# Shaping a minibinder against a VapC toxin

The target was a VapC family toxin from a type II toxin-antitoxin system of Novosphingobium naphthalenivorans. Its site spanned several helices, a short strand and the neighbouring loops, and the starting binder had 69 residues.

Target sequence: EEQLFLSVVSLAELRHGIERLDDGGRKAALDVWLTEQLAPRFEERLLLVDPGTADQWGRVVARTQSAGRPMGAMDAFLAAHALQHQLTLVTRNVSDFEAAGVRLFNPWTEGKQS

Starting binder: MLALLFKDPDEDGDEAYSEEFAEIAIAAFELDDDGSEEDRKAFKRLLRKLIKQGKIPLNDAFAKFLSED

Predicted structure:
Amino acid sequence: EEQLFLSVVSLAELRHGIERLDDGGRKAALDVWLTEQLAPRFEERLLLVDPGTADQWGRVVARTQSAGRPMGAMDAFLAAHALQHQLTLVTRNVSDFEAAGVRLFNPWTEGKQS
Amino acid sequence: MLALLFKDPDEDGDEAYSEEFAEIAIAAFELDDDGSEEDRKAFKRLLRKLIKQGKIPLNDAFAKFLSED
Repeated sequence: EEQLFLSVVSLAELRHGIERLDDGGRKAALDVWLTEQLAPRFEERLLLVDPGTADQWGRVVARTQSAGRPMGAMDAFLAAHALQHQLTLVTRNVSDFEAAGVRLFNPWTEGKQS
Repeated sequence: MLALLFKDPDEDGDEAYSEEFAEIAIAAFELDDDGSEEDRKAFKRLLRKLIKQGKIPLNDAFAKFLSED
């Protein structure tokens, strides 16, 4: 419940994904869900980019570049939020984040093995 | 990309799979068309388990998602 947080970067990516859909009922339903349900529900659990985020971002980018695993800027913000707030990053793409030094959880595969 | 951030407690191994997580995961499947069929099936199995255990309430959106193949 209150253990889940949403990065403002994830909101941006959700809006981008919705805007790429063809016009129709699916796109309209997701648009309503995003604006009327998700964003308001996470209002107090939405992580914004602030100076602490920027500090972690620089550290993450340097770390992953040094490891030969450069990370895209948006992914680096997700990792930065996780480090800043001592949270676990929940993603299907754990390999993209392995060099970032964040705790990772892939719920799709973890659910199978439990 | 579509990522959530979870505060770290291990009280129940399954608490990461809250109603809010399930709702967002379903939306993510609707936005991502690239052959995540195995992940979709695994998530359906997990969601059914969590509902049976009473950890997540069944609602119309979850029922619709579970009935789709």

Every structure and binding effect described here was computed, and none was measured. Each trial made substitutions in the current lead, the best design up to that point, and was compared with it.

## Around the target's F105 and W108

Trial 1, D8->A + E11->V + F21->H + D32->A, was predicted to compromise affinity. Binder D8 and D32 had formed salt bridges with target R103 and R92, and F21 had rested against target P107 and W108. Removing those charges and making the ring more polar could each have hurt, but the variant had no reliable modelled position to inspect.

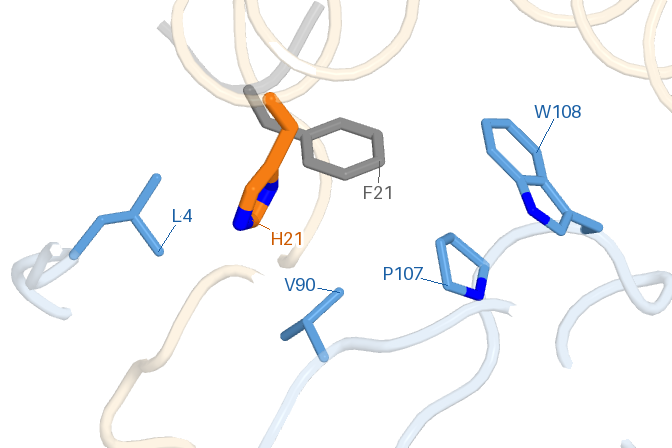
Binder F21->H near target V90, P107 and W108, with the old side chain gray, the new one orange and target residues blue. Each close-up shows one of several predicted models, with close polar atoms joined by dashes; only those that persist from model to model count as bonds in the text.

In trial 2, A16->S + F43->R, predicted binding was judged far worse. Binder A16, in a loop, had touched target F105, and F43, in the second helix, had lain against target W108. Both replacements brought polarity to greasy contacts, a plausible cause, although the variant could not be placed with confidence.

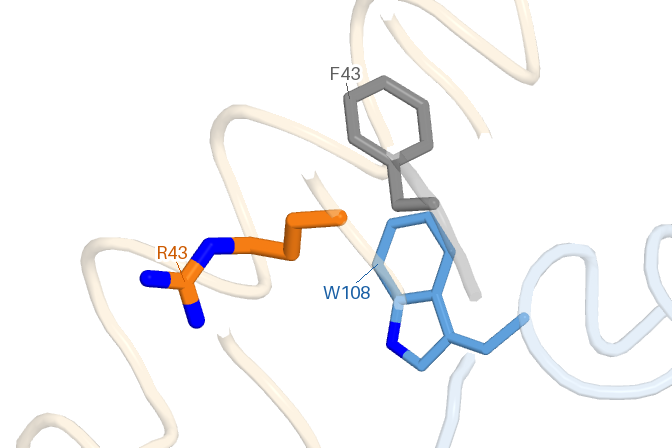
Binder F43->R beside target W108, with the variant laid onto the earlier design's pose.

## The binder's N-terminal segment

In trial 3, predicted binding by F6->V + G13->H + G35->V surpassed that of the current lead, and all were kept. Binder V6 retained its backbone hydrogen bond with target T88 and exchanged contacts with target Q3 and L4 for V90. Valine favors strands, which may have helped. Binder H13 reached target F105 where glycine had made no steady contact, while V35 made none itself. Binder D33 also gained a salt bridge with target R20.

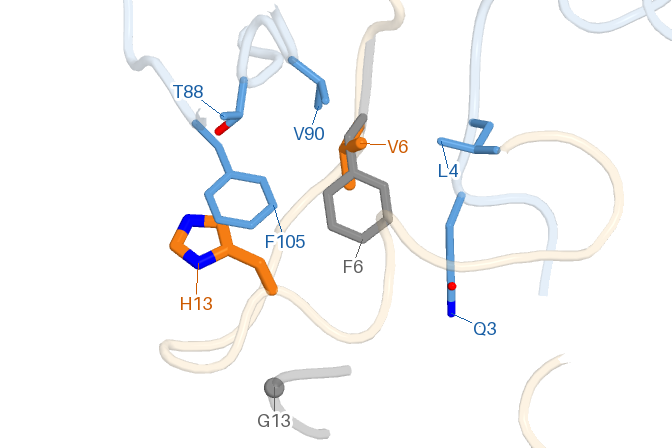
Binder F6->V and G13->H with target Q3, L4, T88, V90 and F105.

Trial 4, M1->K + E20->D + E23->T + A42->L, rendered the binder less sticky in the model. Binder K1 gained salt bridges with target D75 and D96 but lost methionine's backbone hydrogen bond to target E13. In the first helix, D20 kept its bridge to target R41 but missed R45. Binder T23 touched target W33, and L42 found no steady partner. New charge pairs alone did not ensure a better design.

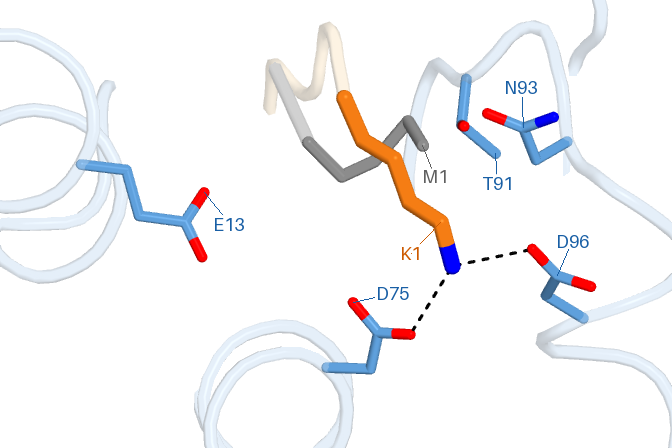
Binder M1->K among target E13, D75, T91, N93 and D96.

## The binder's first helix and the target's arginines

Trial 5, L2->A + K7->R + E20->R + R45->S, lowered predicted affinity. No trustworthy placement emerged. Binder E20 had paired with target R41 and R45, so reversing its charge probably introduced repulsion. The substitutions also shortened binder L2, which had touched target L14, and replaced binder R45, which had bonded to the backbone of target G111.

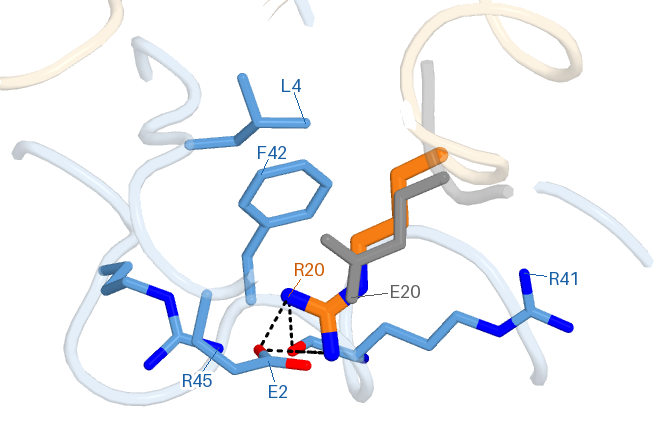
Binder E20->R with target L4, R41, F42 and R45.

For trial 6, P9->L + E23->M, the computed result was parity, so the current lead stayed. Binder L9 added target F105 to proline's contact with T88. Binder M23 settled against target W33, Q37 and L38, where glutamate had only grazed the first two. Meanwhile, binder A3 lost its backbone hydrogen bond to target S10, perhaps offsetting the extra packing.

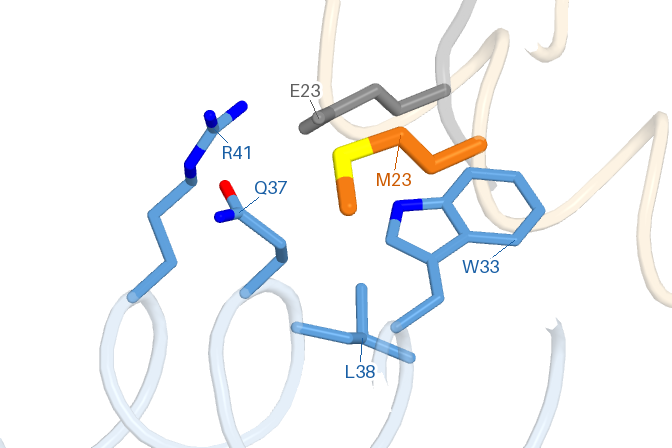
Binder E23->M with target W33, Q37, L38 and R41.

Trial 7, E20->D + E30->F + K64->D, was expected to weaken binding. Binder D20 preserved both arginine salt bridges. Binder F30 gave up a bridge to target R26 for packing against R26 and L30, while D64 took over the charge pairing. Binder Y17 lost contact with target F105, but these changes offered no clear explanation.

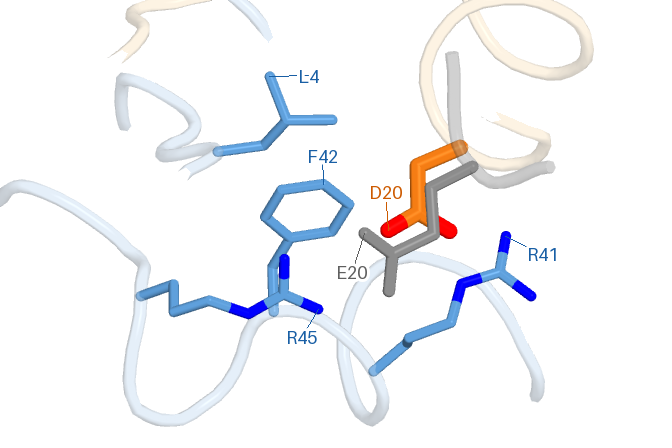
Binder E20->D with target L4, R41, F42 and R45.

## The paired strands and their surroundings

In trial 8, predicted binding by M1->S + L2->V + K7->R + P57->K was judged better, making it the current lead. Binder S1 kept the backbone hydrogen bond to target E13 and added bonds to D75. Binder V2 still touched target L14, and K57 made no steady contact. Binder R7 retained lysine's backbone bond with target Q3, adding a salt bridge to E1 and a hydrogen bond to E2's backbone. Arginine's broad charged tip plausibly suited this acidic terminus, though its contribution was not isolated.

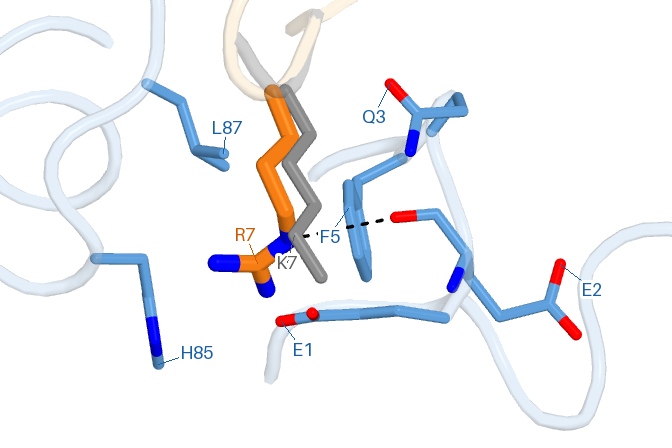
Binder K7->R with target E1, E2, Q3, F5, H85 and L87.

In trial 9, modelled binding by F43->L + L46->Q trailed that of the current lead. In the second helix, binder L43 still lay against target W108. Binder L46 had packed against target P107, whereas Q46 only brushed P107 and E110. A polar amide beside this nonpolar surface was the likelier liability.

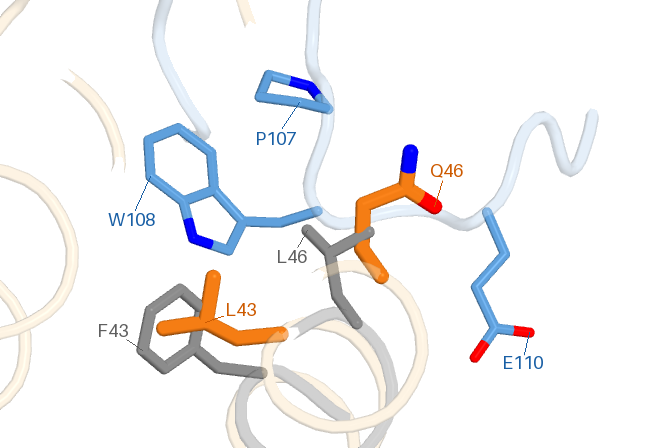
Binder L46->Q and F43->L with target P107, W108 and E110.

Trial 10, L4->E + V6->F + L31->F, made the binder far less sticky in the prediction. Its strand appeared to slip by one residue: binder L5 took over binder L4's backbone pairing with target V90, and F6 took over L5's pairing with target F5. Binder E4 ended up near the like-charged target E13. Binder F31 kept leucine's partners, so the displaced strand seemed the more probable cause.

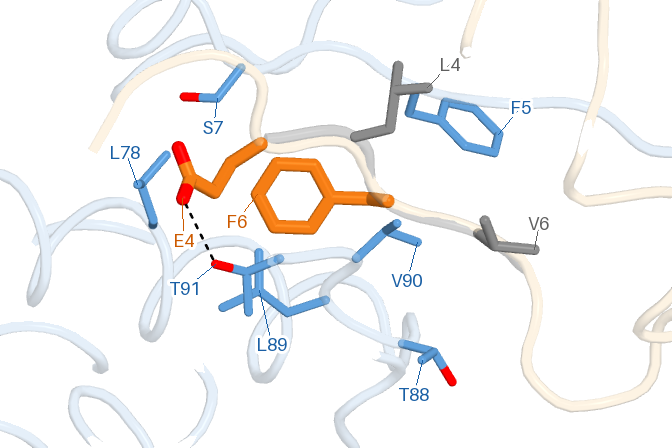
Binder V6->F and L4->E with target F5, S7, L78, T88, L89, V90 and T91.

Trial 11, L4->R + P9->D, brought a decrease in predicted binding. Binder R4 maintained the backbone pairing with target V90 but lost leucine's contact with F42, and D9 left target T88. Both placed charge where nonpolar side chains had packed. Binder S1 also lost hydrogen bonds to target E13 and D75.

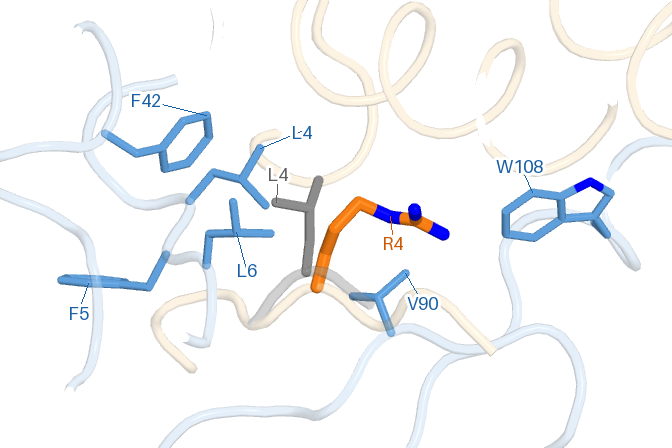
Binder L4->R with target L4, F5, L6, F42, V90 and W108.

## The binder's long loop and helices

For trial 12, H13->F + E15->G + F43->L, the computed outcome was parity, and nothing was carried forward. Binder F13 touched target F105 as histidine had, L43 stayed on target W108, and G15 gave up only glancing contacts. Binder A16 and Y17 left target F105, while D33 regained a bridge to target R20, possibly balancing the change.

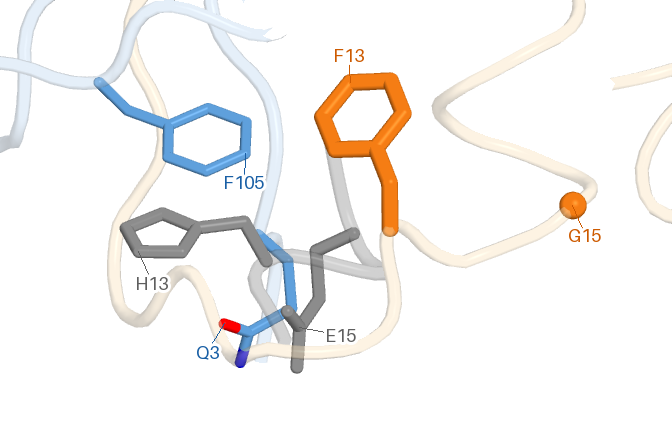
Binder H13->F and E15->G with target Q3 and F105.

Trial 13, V2->N + A3->S + E23->I + L31->E, severely compromised predicted affinity. Binder L31 had nestled among target L14, G17, I18, L21 and L30, a poor environment for a charge. Binder V2 and A3 also became polar, and E23's salt-bridging group was removed. Without a dependable placement, the blame could not be divided.

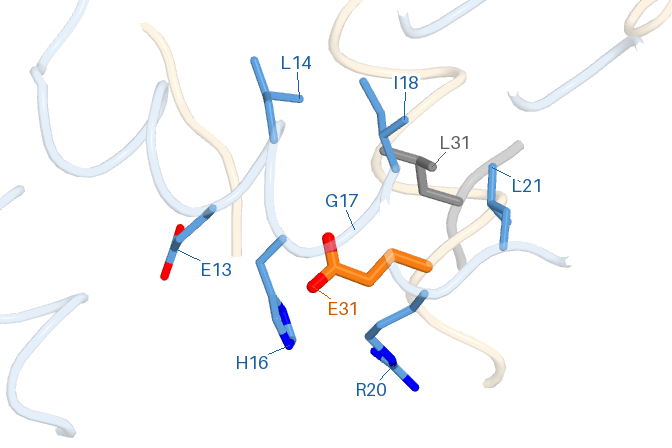
Binder L31->E with target E13, L14, G17, I18, R20 and L21.

In trial 14, predicted binding by E15->D + E23->A was judged worse. Binder E23 had packed and hydrogen-bonded against target W33 and formed a salt bridge with R41, while alanine merely grazed W33. Binder D15 lost only marginal contacts. Since methionine had been tolerated at position 23, side-chain reach may have mattered more than charge.

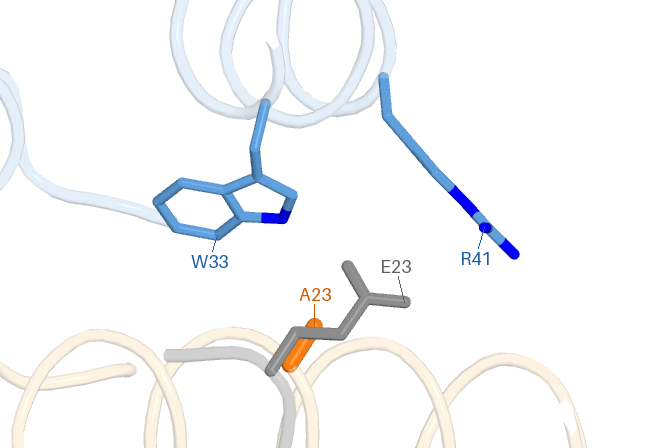
Binder E23->A with target W33 and R41.

In trial 15, modelled binding by F43->L + K49->R exceeded that of the current lead, and both were adopted. Binder L43 remained on target W108, which L46 now joined. Binder R49 replaced lysine's hydrogen bond to the backbone of target E110 with packing and a salt bridge to that residue. Earlier variants containing L43 had not improved, which suggested, without proving, that arginine helped.

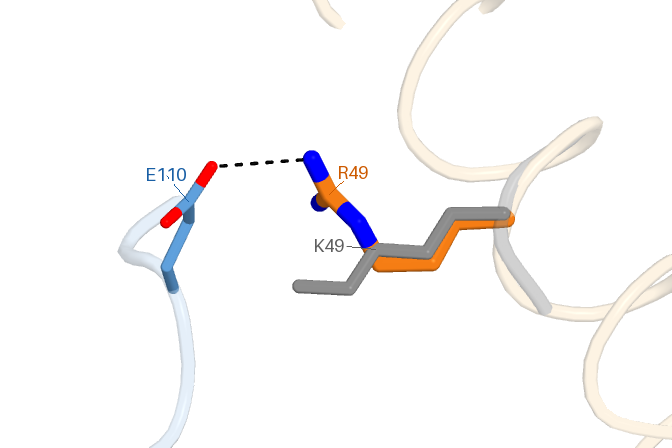
Binder K49->R beside target E110.

## The target's F42 and its neighbouring helices

Trial 16, L4->A + K64->D, left the binder less sticky in the model. Binder A4 kept its backbone pairing with target V90 and touched target L4, but no longer reached F42. Position 64 made no steady contact before or after, pointing toward the shortened strand residue as the cause.

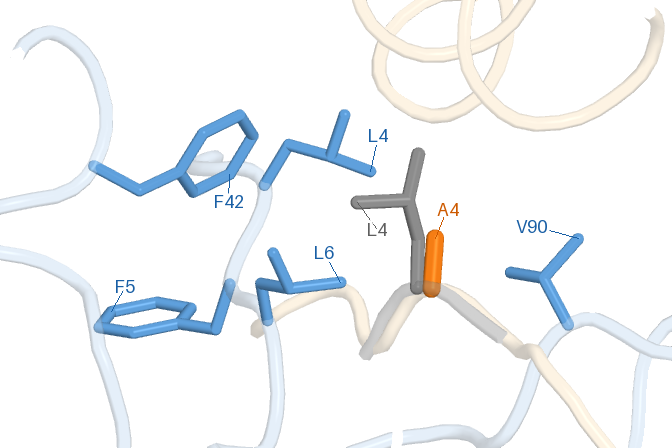
Binder L4->A with target L4, F5, L6, F42 and V90.

Trial 17, E20->D + L31->V + K64->D + E68->S, increased predicted binding and became the current lead. Binder D20 held both bridges to target R41 and R45. The smaller V31 kept target G17, I18 and L21 but released L14 and L30, and neither D64 nor S68 steadily touched the target. Binder F62 gained contact with target W33, while R49 lost its salt bridge. The contacts did not clearly explain the gain, and both aspartates had appeared in poorer variants.

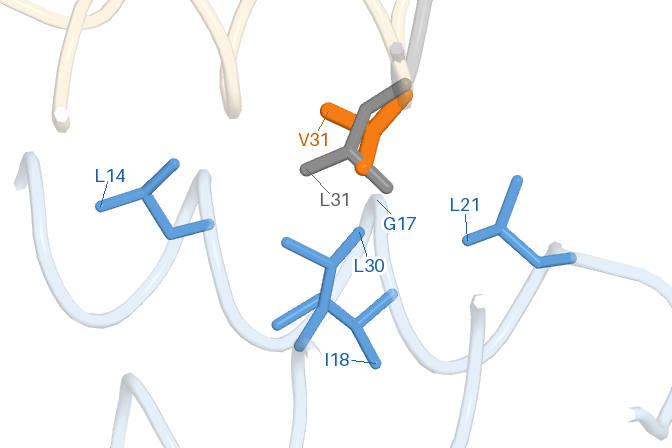
Binder L31->V with target L14, G17, I18, L21 and L30.

For trial 18, L4->A + E30->F, the computed result was a loss relative to the current lead. Binder F30 packed against target R26 and L30, which glutamate had only skimmed. However, A4 again lost target F42, and binder I24 moved from target W33 to F42, apparently without compensating.

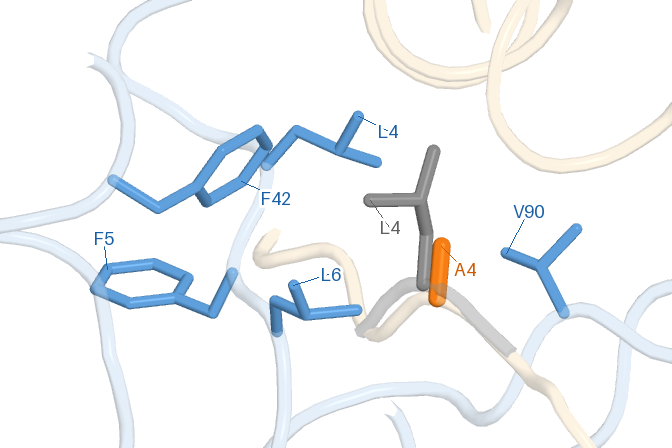
Binder L4->A amid target L4, F5, L6, F42 and V90.

Trial 19, L4->A + D12->S, was predicted to reduce affinity. Binder S12 lost only a faint contact with target E110, while A4 once more kept its backbone pairing without reaching target F42. The same outcome with different companion substitutions strengthened the inference that leucine's bulk mattered here.

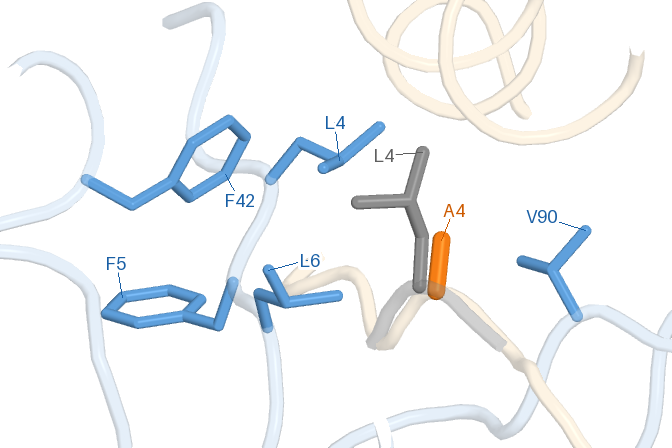
Binder L4->A near target L4, F5, L6, F42 and V90.

## The interface as a whole

The best design came from trial 17 and carried the substitutions of trials 3, 8, 15 and 17. Its predicted binding was far better than the starting binder's, and its interface was modelled with confidence.

Final binder: SVALLVRDPDEDHDEAYSEDFAEIAIAAFEVDDDVSEEDRKALKRLLRRLIKQGKIKLNDAFADFLSSD

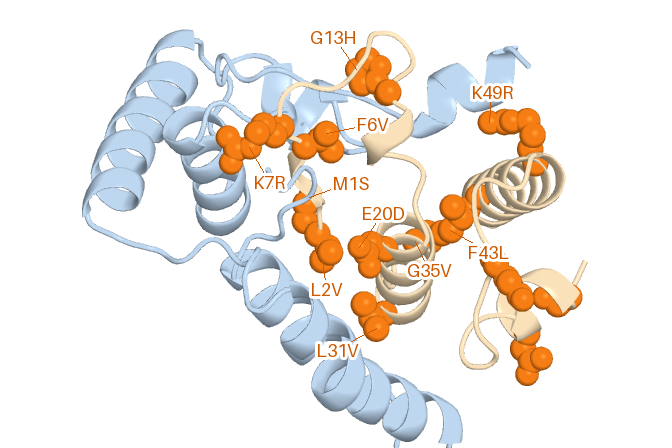
The final complex, with the target pale blue, the binder pale orange and side chains that differ from the start as orange spheres.

The predictions favored a nonpolar strand at binder positions 4 to 6, paired with the backbones of target V90, F5 and T88. Leucine at position 4 had the strongest support, since every variant replacing it fared worse. Valine suited position 6, with S1 and R7 making polar contacts on either side.

Along the helices, the predictions favored hydrophobic side chains at binder positions 21, 43 and 46 around target P107 and W108, and at position 31 against target I18 and L21. They also favored an acid at position 20, facing target R41 and R45, and a long side chain at position 23, against target W33. The changes to avoid were charged or polar residues on the greasy patches, a positive charge facing the arginines, and anything that shifted the strand's register. Because the substitutions always came in groups, these preferences remained inferences.